Q: This site on a Verrucomicrobiota phosphatase is largely helical, with tryptophan, methionine and leucine set among many charged and polar side chains. How does an 80-residue minibinder suit both kinds of chemistry?

Target: MADAEALPRMADSVEQHTLNGRFSAIIFDMDGVIVDSEPLHVRAFLDIFREMGMENSHGIDFEAYLGKSDRTLWVDFVEMHRPKQTLEELQEWKQKHTINLLRHERPIFPEIPALVARLAETHPLAVASGSRHAVIDTVLKFEGLRPHFDVVVSVQDVERTKPAPDIFLRAAELLQVDPSEICVIEDSAAGVEAALSAGMQVIAITNSLGAEELQNATCVVNSYEEIGGLLPGAVEA

Starting binder: MSRRSDAEEAELQRRARDAADIMEPFFDFDNPKERALFERFLEELRQVTDVDDIFDVRFFFEDRYQDVQDEEDDEDDRRQ

Computed backbone of the complex, before any changes:
Amino acid sequence: MADAEALPRMADSVEQHTLNGRFSAIIFDMDGVIVDSEPLHVRAFLDIFREMGMENSHGIDFEAYLGKSDRTLWVDFVEMHRPKQTLEELQEWKQKHTINLLRHERPIFPEIPALVARLAETHPLAVASGSRHAVIDTVLKFEGLRPHFDVVVSVQDVERTKPAPDIFLRAAELLQVDPSEICVIEDSAAGVEAALSAGMQVIAITNSLGAEELQNATCVVNSYEEIGGLLPGAVEA
Amino acid sequence: MSRRSDAEEAELQRRARDAADIMEPFFDFDNPKERALFERFLEELRQVTDVDDIFDVRFFFEDRYQDVQDEEDDEDDRRQ
Repeated sequence: MADAEALPRMADSVEQHTLNGRFSAIIFDMDGVIVDSEPLHVRAFLDIFREMGMENSHGIDFEAYLGKSDRTLWVDFVEMHRPKQTLEELQEWKQKHTINLLRHERPIFPEIPALVARLAETHPLAVASGSRHAVIDTVLKFEGLRPHFDVVVSVQDVERTKPAPDIFLRAAELLQVDPSEICVIEDSAAGVEAALSAGMQVIAITNSLGAEELQNATCVVNSYEEIGGLLPGAVEA
Repeated sequence: MSRRSDAEEAELQRRARDAADIMEPFFDFDNPKERALFERFLEELRQVTDVDDIFDVRFFFEDRYQDVQDEEDDEDDRRQ
């Protein structure tokens, strides 16, 4: 059957999404990969606006701030409303409230504890996150995750944020592994670009964006089960 | 000093209720330290006379809540 034989050849010809070889280390993004934190960030802003008496008058279109920092939103909010709170007070309020929401909800993706524990048996692991250390430390206390990670890198540890490669290069430096031997797990276009710019391979999971938006990744997956299949890590004792 | 207007009193009560409602889910009421802390938070909220002071009360008790959480974490670490 010519069609059946042609289909395997077509699948082989798109191998650029297939990972090459075994890796010496794995780097996890945190937000949208380890923890389902994006809804909590929005909820934290809305809670603050309500406590300020501005539930229906804050004027913020959260979609316009997708992928932007909390500071960017607060700068615009302060210009718009001239609240009594300083920019620094609002940023601190948001961080503390977000940490409380994280502790309360513990929104670790259900598949992550088992995947991380399994990969840690055979690979050094790192977290490289655009979040601040206080938030990363809070999240990694959940589900016994922290002991599995040899390295934690925050945006606070580097000069440039994703899509610049700085955070991943810093993680590679601390892991003492050549970037070409590292696989990154990401959920964002900026993170995919950062990993590729660092000379790493990247698995992108469709938790936040569709496959089309992640198409530059080495491989795009729809589930953690697929990640487990791409990174088999059994090591002979 | 003049009494608050009815509108000012309603706003004060509304803002105090919102602060309490937002903070309440974080507290474990089976934990005596956390229950006592939340009860003091509510008492302090009832005593404020200016909507701007609700912010100060809310942050004070948020910091105390974090202190209780840190103490509980330290106790758990020592037991392990």

A: It starts by presenting charged and hydrophobic residues from helices 1 and 3. Every structure and outcome here is a computational estimate, not a measurement. Each mutant changes the baseline, the best binder so far.

Q: What is the expected effect of Ile22 to His, Phe26 to Thr and Phe55 to Leu?

A: Binding is expected to diminish greatly. In the baseline, Ile22 rests against target Asp47, Arg50 and Glu51, Phe26 against target His97, Asn100, Leu101 and His104, and Phe55 against target Trp93. The mutant cannot be placed reliably, so lost hydrophobic packing is only a plausible cause.

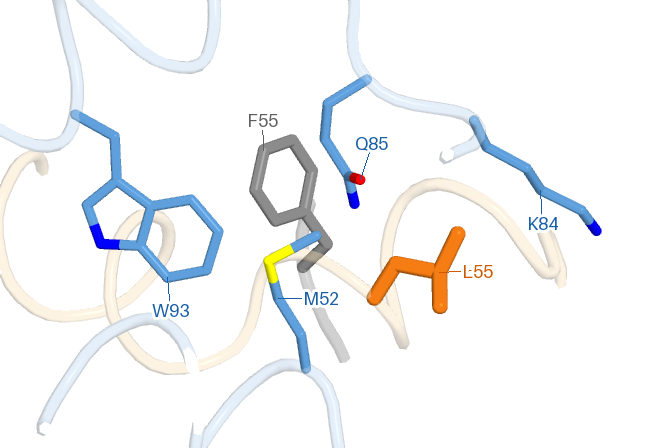
Phe55 to Leu, overlaid on the baseline pose, with the old side chain gray, the new orange, and target residues including Trp93 blue. Dashes in these pictures mark polar contacts in a single prediction; the text goes by what most predictions agree on, which may be fewer bonds.

Q: How would Phe59 to Leu, Gln69 to His and Asp73 to Glu alter the interaction?

A: They would weaken it, by prediction. Along helix 3, position 59 shifts from target Trp93 to Glu92, His69 meets target Arg103, and Glu73 keeps the salt bridge to target Lys141. Losing aromatic packing may contribute.

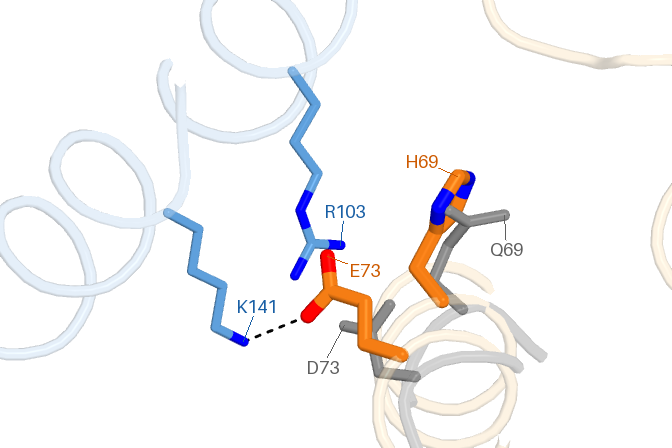
Asp73 to Glu and Gln69 to His, with target Arg103 and Lys141.

Q: True or false: the Asp18 to Asn mutant binds less tightly than the baseline.

A: False; predicted binding is roughly equal. These similarly sized side chains both lie against target Arg50. Asp18 stays.

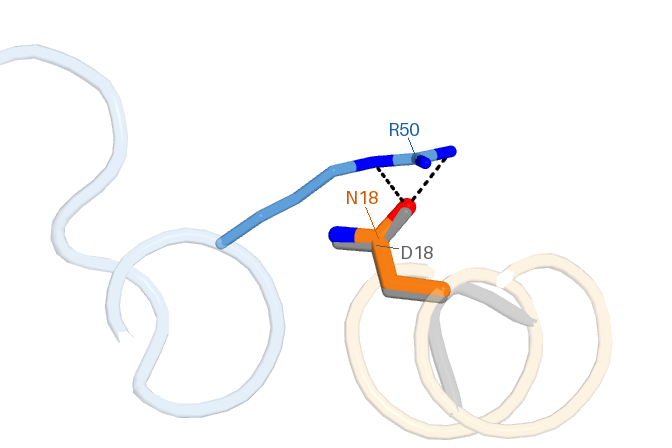
Asp18 to Asn, beside target Arg50.

Q: Does Phe26 to Tyr reduce the binder's hold?

A: No, the modelled hold is essentially unaffected. Tyrosine gains a hydrogen bond to target His97 but loses packing with Leu101 and His104, perhaps an even trade. Phe26 stays.

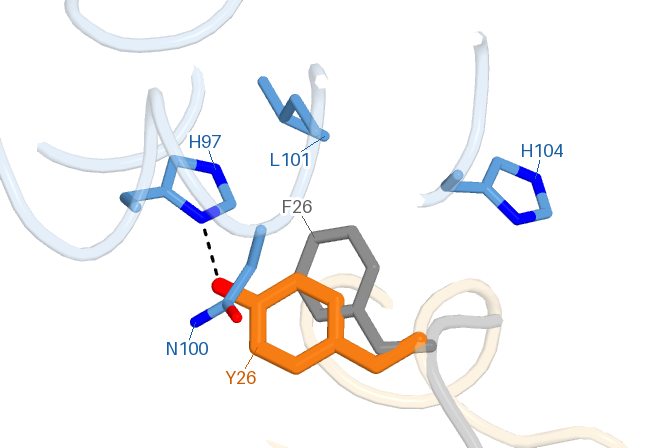
Phe26 to Tyr, with target His97, Asn100, Leu101 and His104.

Q: Suppose Phe55 to Ile were present. Would this be a poorer binder?

A: No, it is predicted to be about as good. Isoleucine still touches target Trp93 and adds Met52 and Gln85, suggesting that the ring is dispensable. The baseline stands.

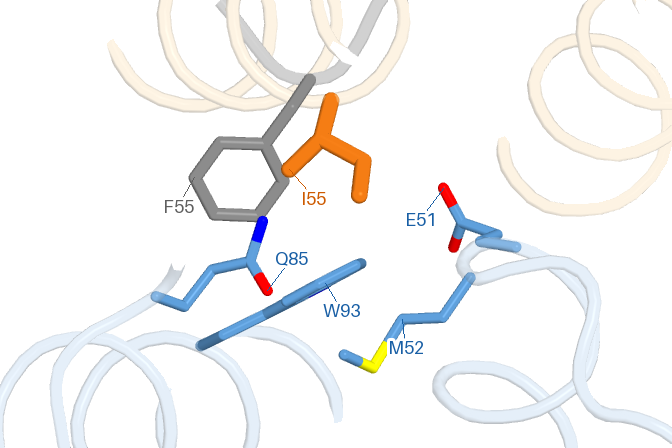
Phe55 to Ile, with target Met52, Gln85 and Trp93.

Q: Would Tyr65 to Leu be an upgrade?

A: Yes, a predicted upgrade, and Leu65 enters the baseline. Tyrosine leans on target Asn100, whereas leucine has no lasting target contact. The binder also loses Gln66's hydrogen bond to target Asn100 and Asp73's salt bridge to target Lys141, so the contacts don't explain the gain.

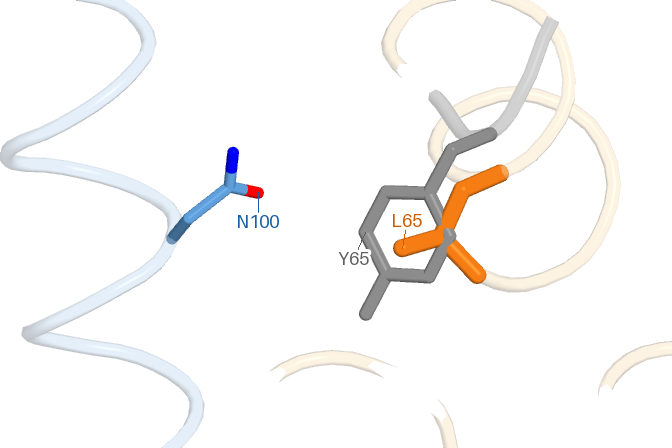
Tyr65 to Leu, near target Asn100.

Q: What should Glu62 to Leu do to binding?

A: It is expected to diminish it sharply. Glu62, on helix 3, lies against target Lys96 and hydrogen-bonds to Asn100. Leucine only grazes them, and its inability to hydrogen-bond probably suits this polar spot poorly.

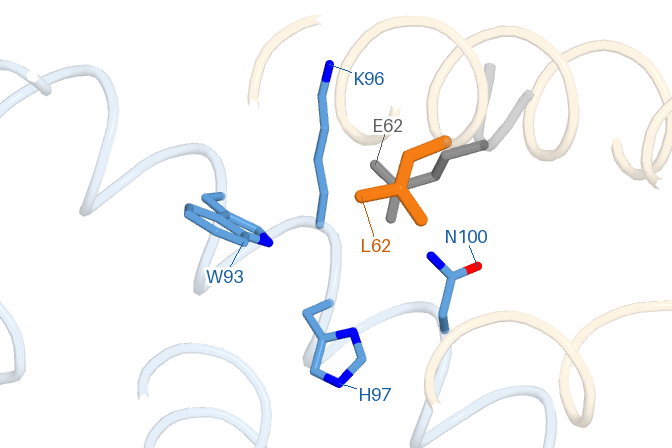
Glu62 to Leu, with target Lys96 and Asn100.

Q: How would Asp18 to Asn, Gln69 to Thr and Asp73 to Glu affect the interaction?

A: They are predicted to weaken it. Asp18 forms a salt bridge with target Arg50 in this baseline, which Asn replaces with hydrogen bonds. Thr69 loses a faint touch on target Arg103, while Glu73 gains a salt bridge to target Lys141. The lost charge pair may matter, but its effect isn't isolated.

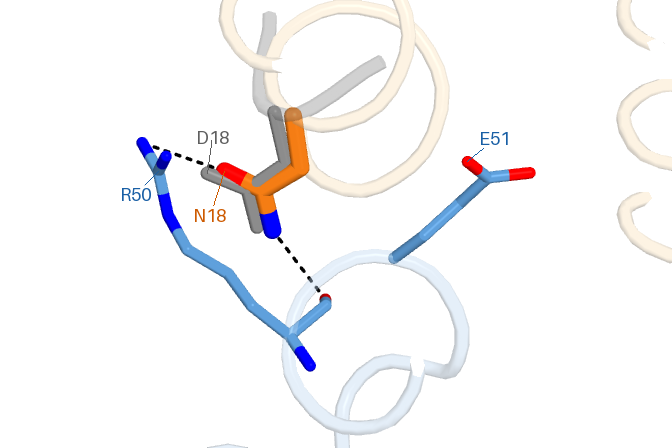
Asp18 to Asn, with target Arg50 and Glu51.

Q: True or false: with Phe26 to Ala, Phe55 to Tyr and Glu62 to Leu, binding is less tight.

A: True, it is predicted to be far less tight. No trustworthy pose emerges. Leu62 is already unfavorable alone, and removing the ring that covers target Leu101 and His104 may add to the cost.

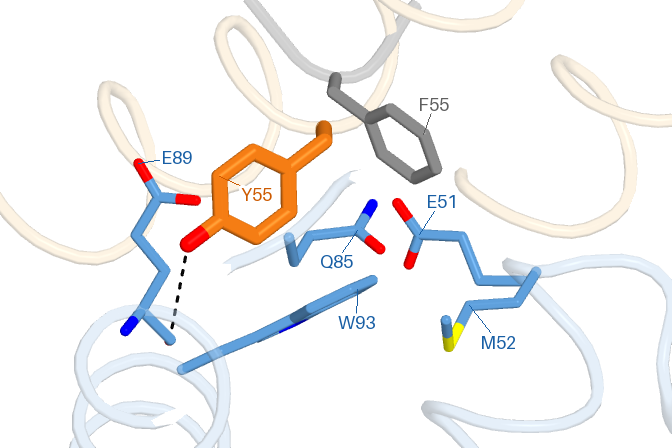
Phe55 to Tyr, with target Met52, Gln85, Glu89 and Trp93.

Q: Does Asp18 to Gly reduce the hold?

A: Yes, the computed hold is greatly reduced. Glycine gives up the packing and salt bridge with target Arg50, and binder Asp21 loses its bridge to that arginine too. A side chain here seems important, and glycine may also destabilize helix 1.

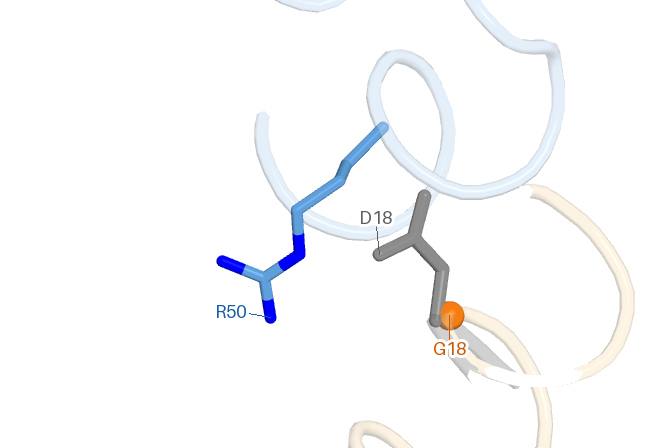
Asp18 to Gly, beside target Arg50.

Q: With Ile22 to Val, Phe59 to Met and Glu62 to Asn, would this become a poorer binder?

A: No, a better one by prediction, and all three join the baseline. Val22 retains target Asp47, Arg50 and Glu51 as neighbors. Flexible Met59 spans target Glu92, Trp93 and Lys96, where phenylalanine meets only Trp93. Asn62 leaves target Lys96 but keeps the hydrogen bond to Asn100. Binder Phe55 also gains target Gln85 and Glu89. Broader packing may help, though no single change can take the credit.

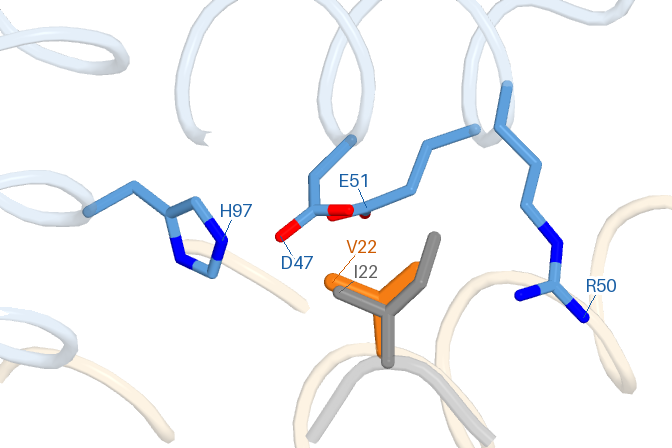
Ile22 to Val, with target Asp47, Arg50 and Glu51.

Q: Suppose the changes are Met59 to His, Asn62 to Asp and Gln66 to Asn. Is that an upgrade?

A: No, a predicted downgrade. His59 touches only target Trp93, while Asp62 still bonds to target Asn100. The shorter Asn66 trades hydrogen bonds with target Asn100 and the Lys96 backbone for bonding to Arg103. Reduced contact around target Lys96 may be responsible.

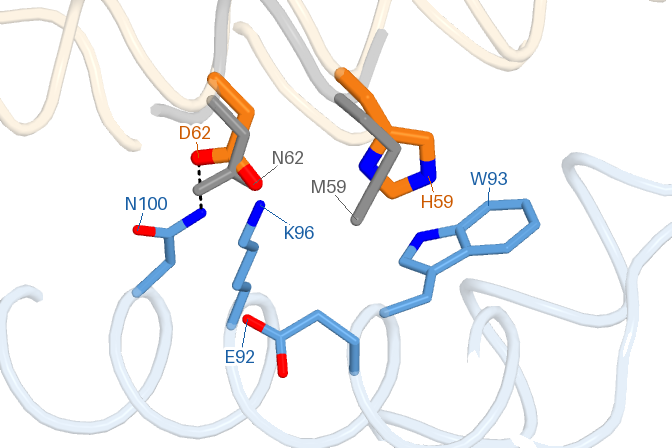
Met59 to His and Asn62 to Asp, with target Glu92, Trp93, Lys96 and Asn100.

Q: What is expected from Arg15 to Asp, Asp18 to Asn and Asp52 to Leu?

A: Much weaker predicted binding. Arg15 hydrogen-bonds to the backbone of target Glu51 and Met52, residues that Asp15 hardly reaches. Asn18 bonds to target Arg50's backbone without the salt bridge, and Leu52 loses the charge pair with target Lys84. These polar losses probably add up.

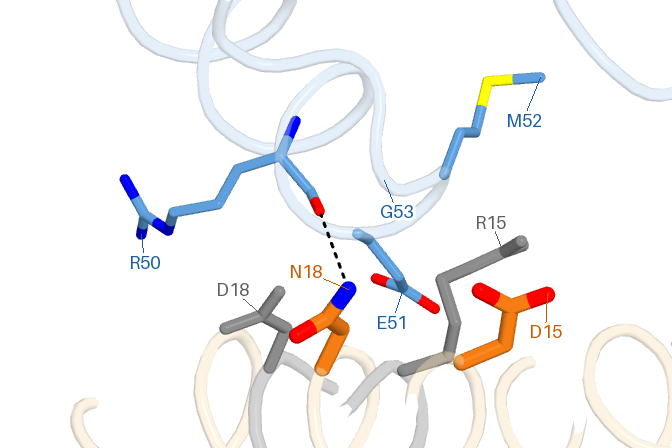
Arg15 to Asp and Asp18 to Asn, with target Arg50, Glu51 and Met52.

Q: How would Arg15 to Tyr, Val22 to Ile and Phe55 to Met alter the interaction?

A: They are predicted to weaken it severely. The mutant's placement is uncertain, leaving its contacts unknown. Since earlier baselines carry Ile22 and position 55 tolerates isoleucine, suspicion falls on removing Arg15, with its bonds to the target backbone.

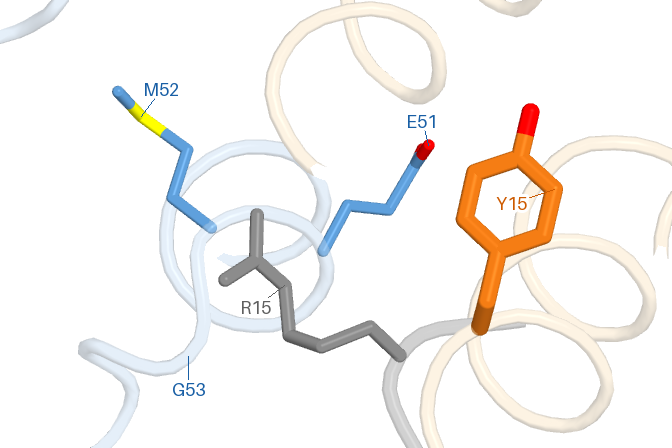
Arg15 to Tyr, overlaid on the baseline pose, with target Glu51, Met52 and Gly53.

Q: True or false: the Arg14 to Val mutant binds less tightly.

A: False; computed binding is about equal. Neither side chain at this helix 1 position steadily touches the target. Binder Arg58 loses packing with target Glu51 and a hydrogen bond to His97, at no evident cost. Arg14 stays.

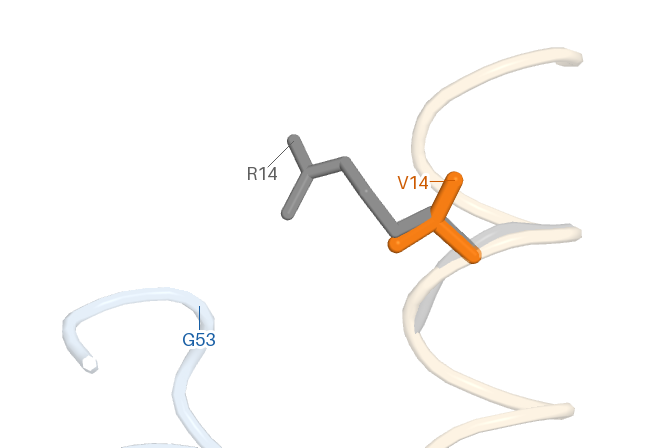
Arg14 to Val, with target Gly53.

Q: Which design is best overall?

A: The one carrying Ile22 to Val, Phe59 to Met, Glu62 to Asn and Tyr65 to Leu. It is predicted to bind far better than the start, with a confidently modelled interface.

Its sequence: MSRRSDAEEAELQRRARDAADVMEPFFDFDNPKERALFERFLEELRQVTDVDDIFDVRMFFNDRLQDVQDEEDDEDDRRQ

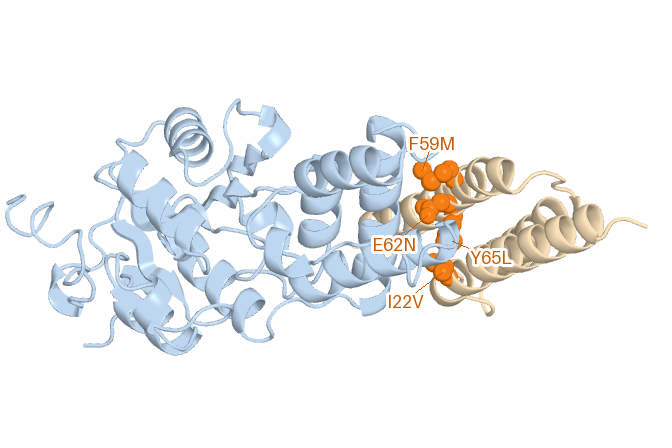
The final complex, with the target pale blue, the binder pale orange and changed side chains as orange spheres.

Q: What does this target want from a binder?

A: On binder helix 1, the predictions favor Arg15 bonding to the target backbone, Asp18 and Asp21 pairing with target Arg50, a branched hydrophobic residue at 22, and an aromatic ring at 26 beside target His97.

On helix 3, they favor Asp52 opposite target Lys84, hydrophobic residues at 55 and 59 against target Trp93, and hydrogen-bonding side chains at 62 and 66 for target Asn100. Leucine is preferred to tyrosine at 65, for unclear reasons.

They disfavor glycine at 18 and leucine at 62. Replacing Arg15 or shrinking Phe26 also looks risky, although that evidence, like that for positions 22, 52, 59 and 66, comes only from combined changes.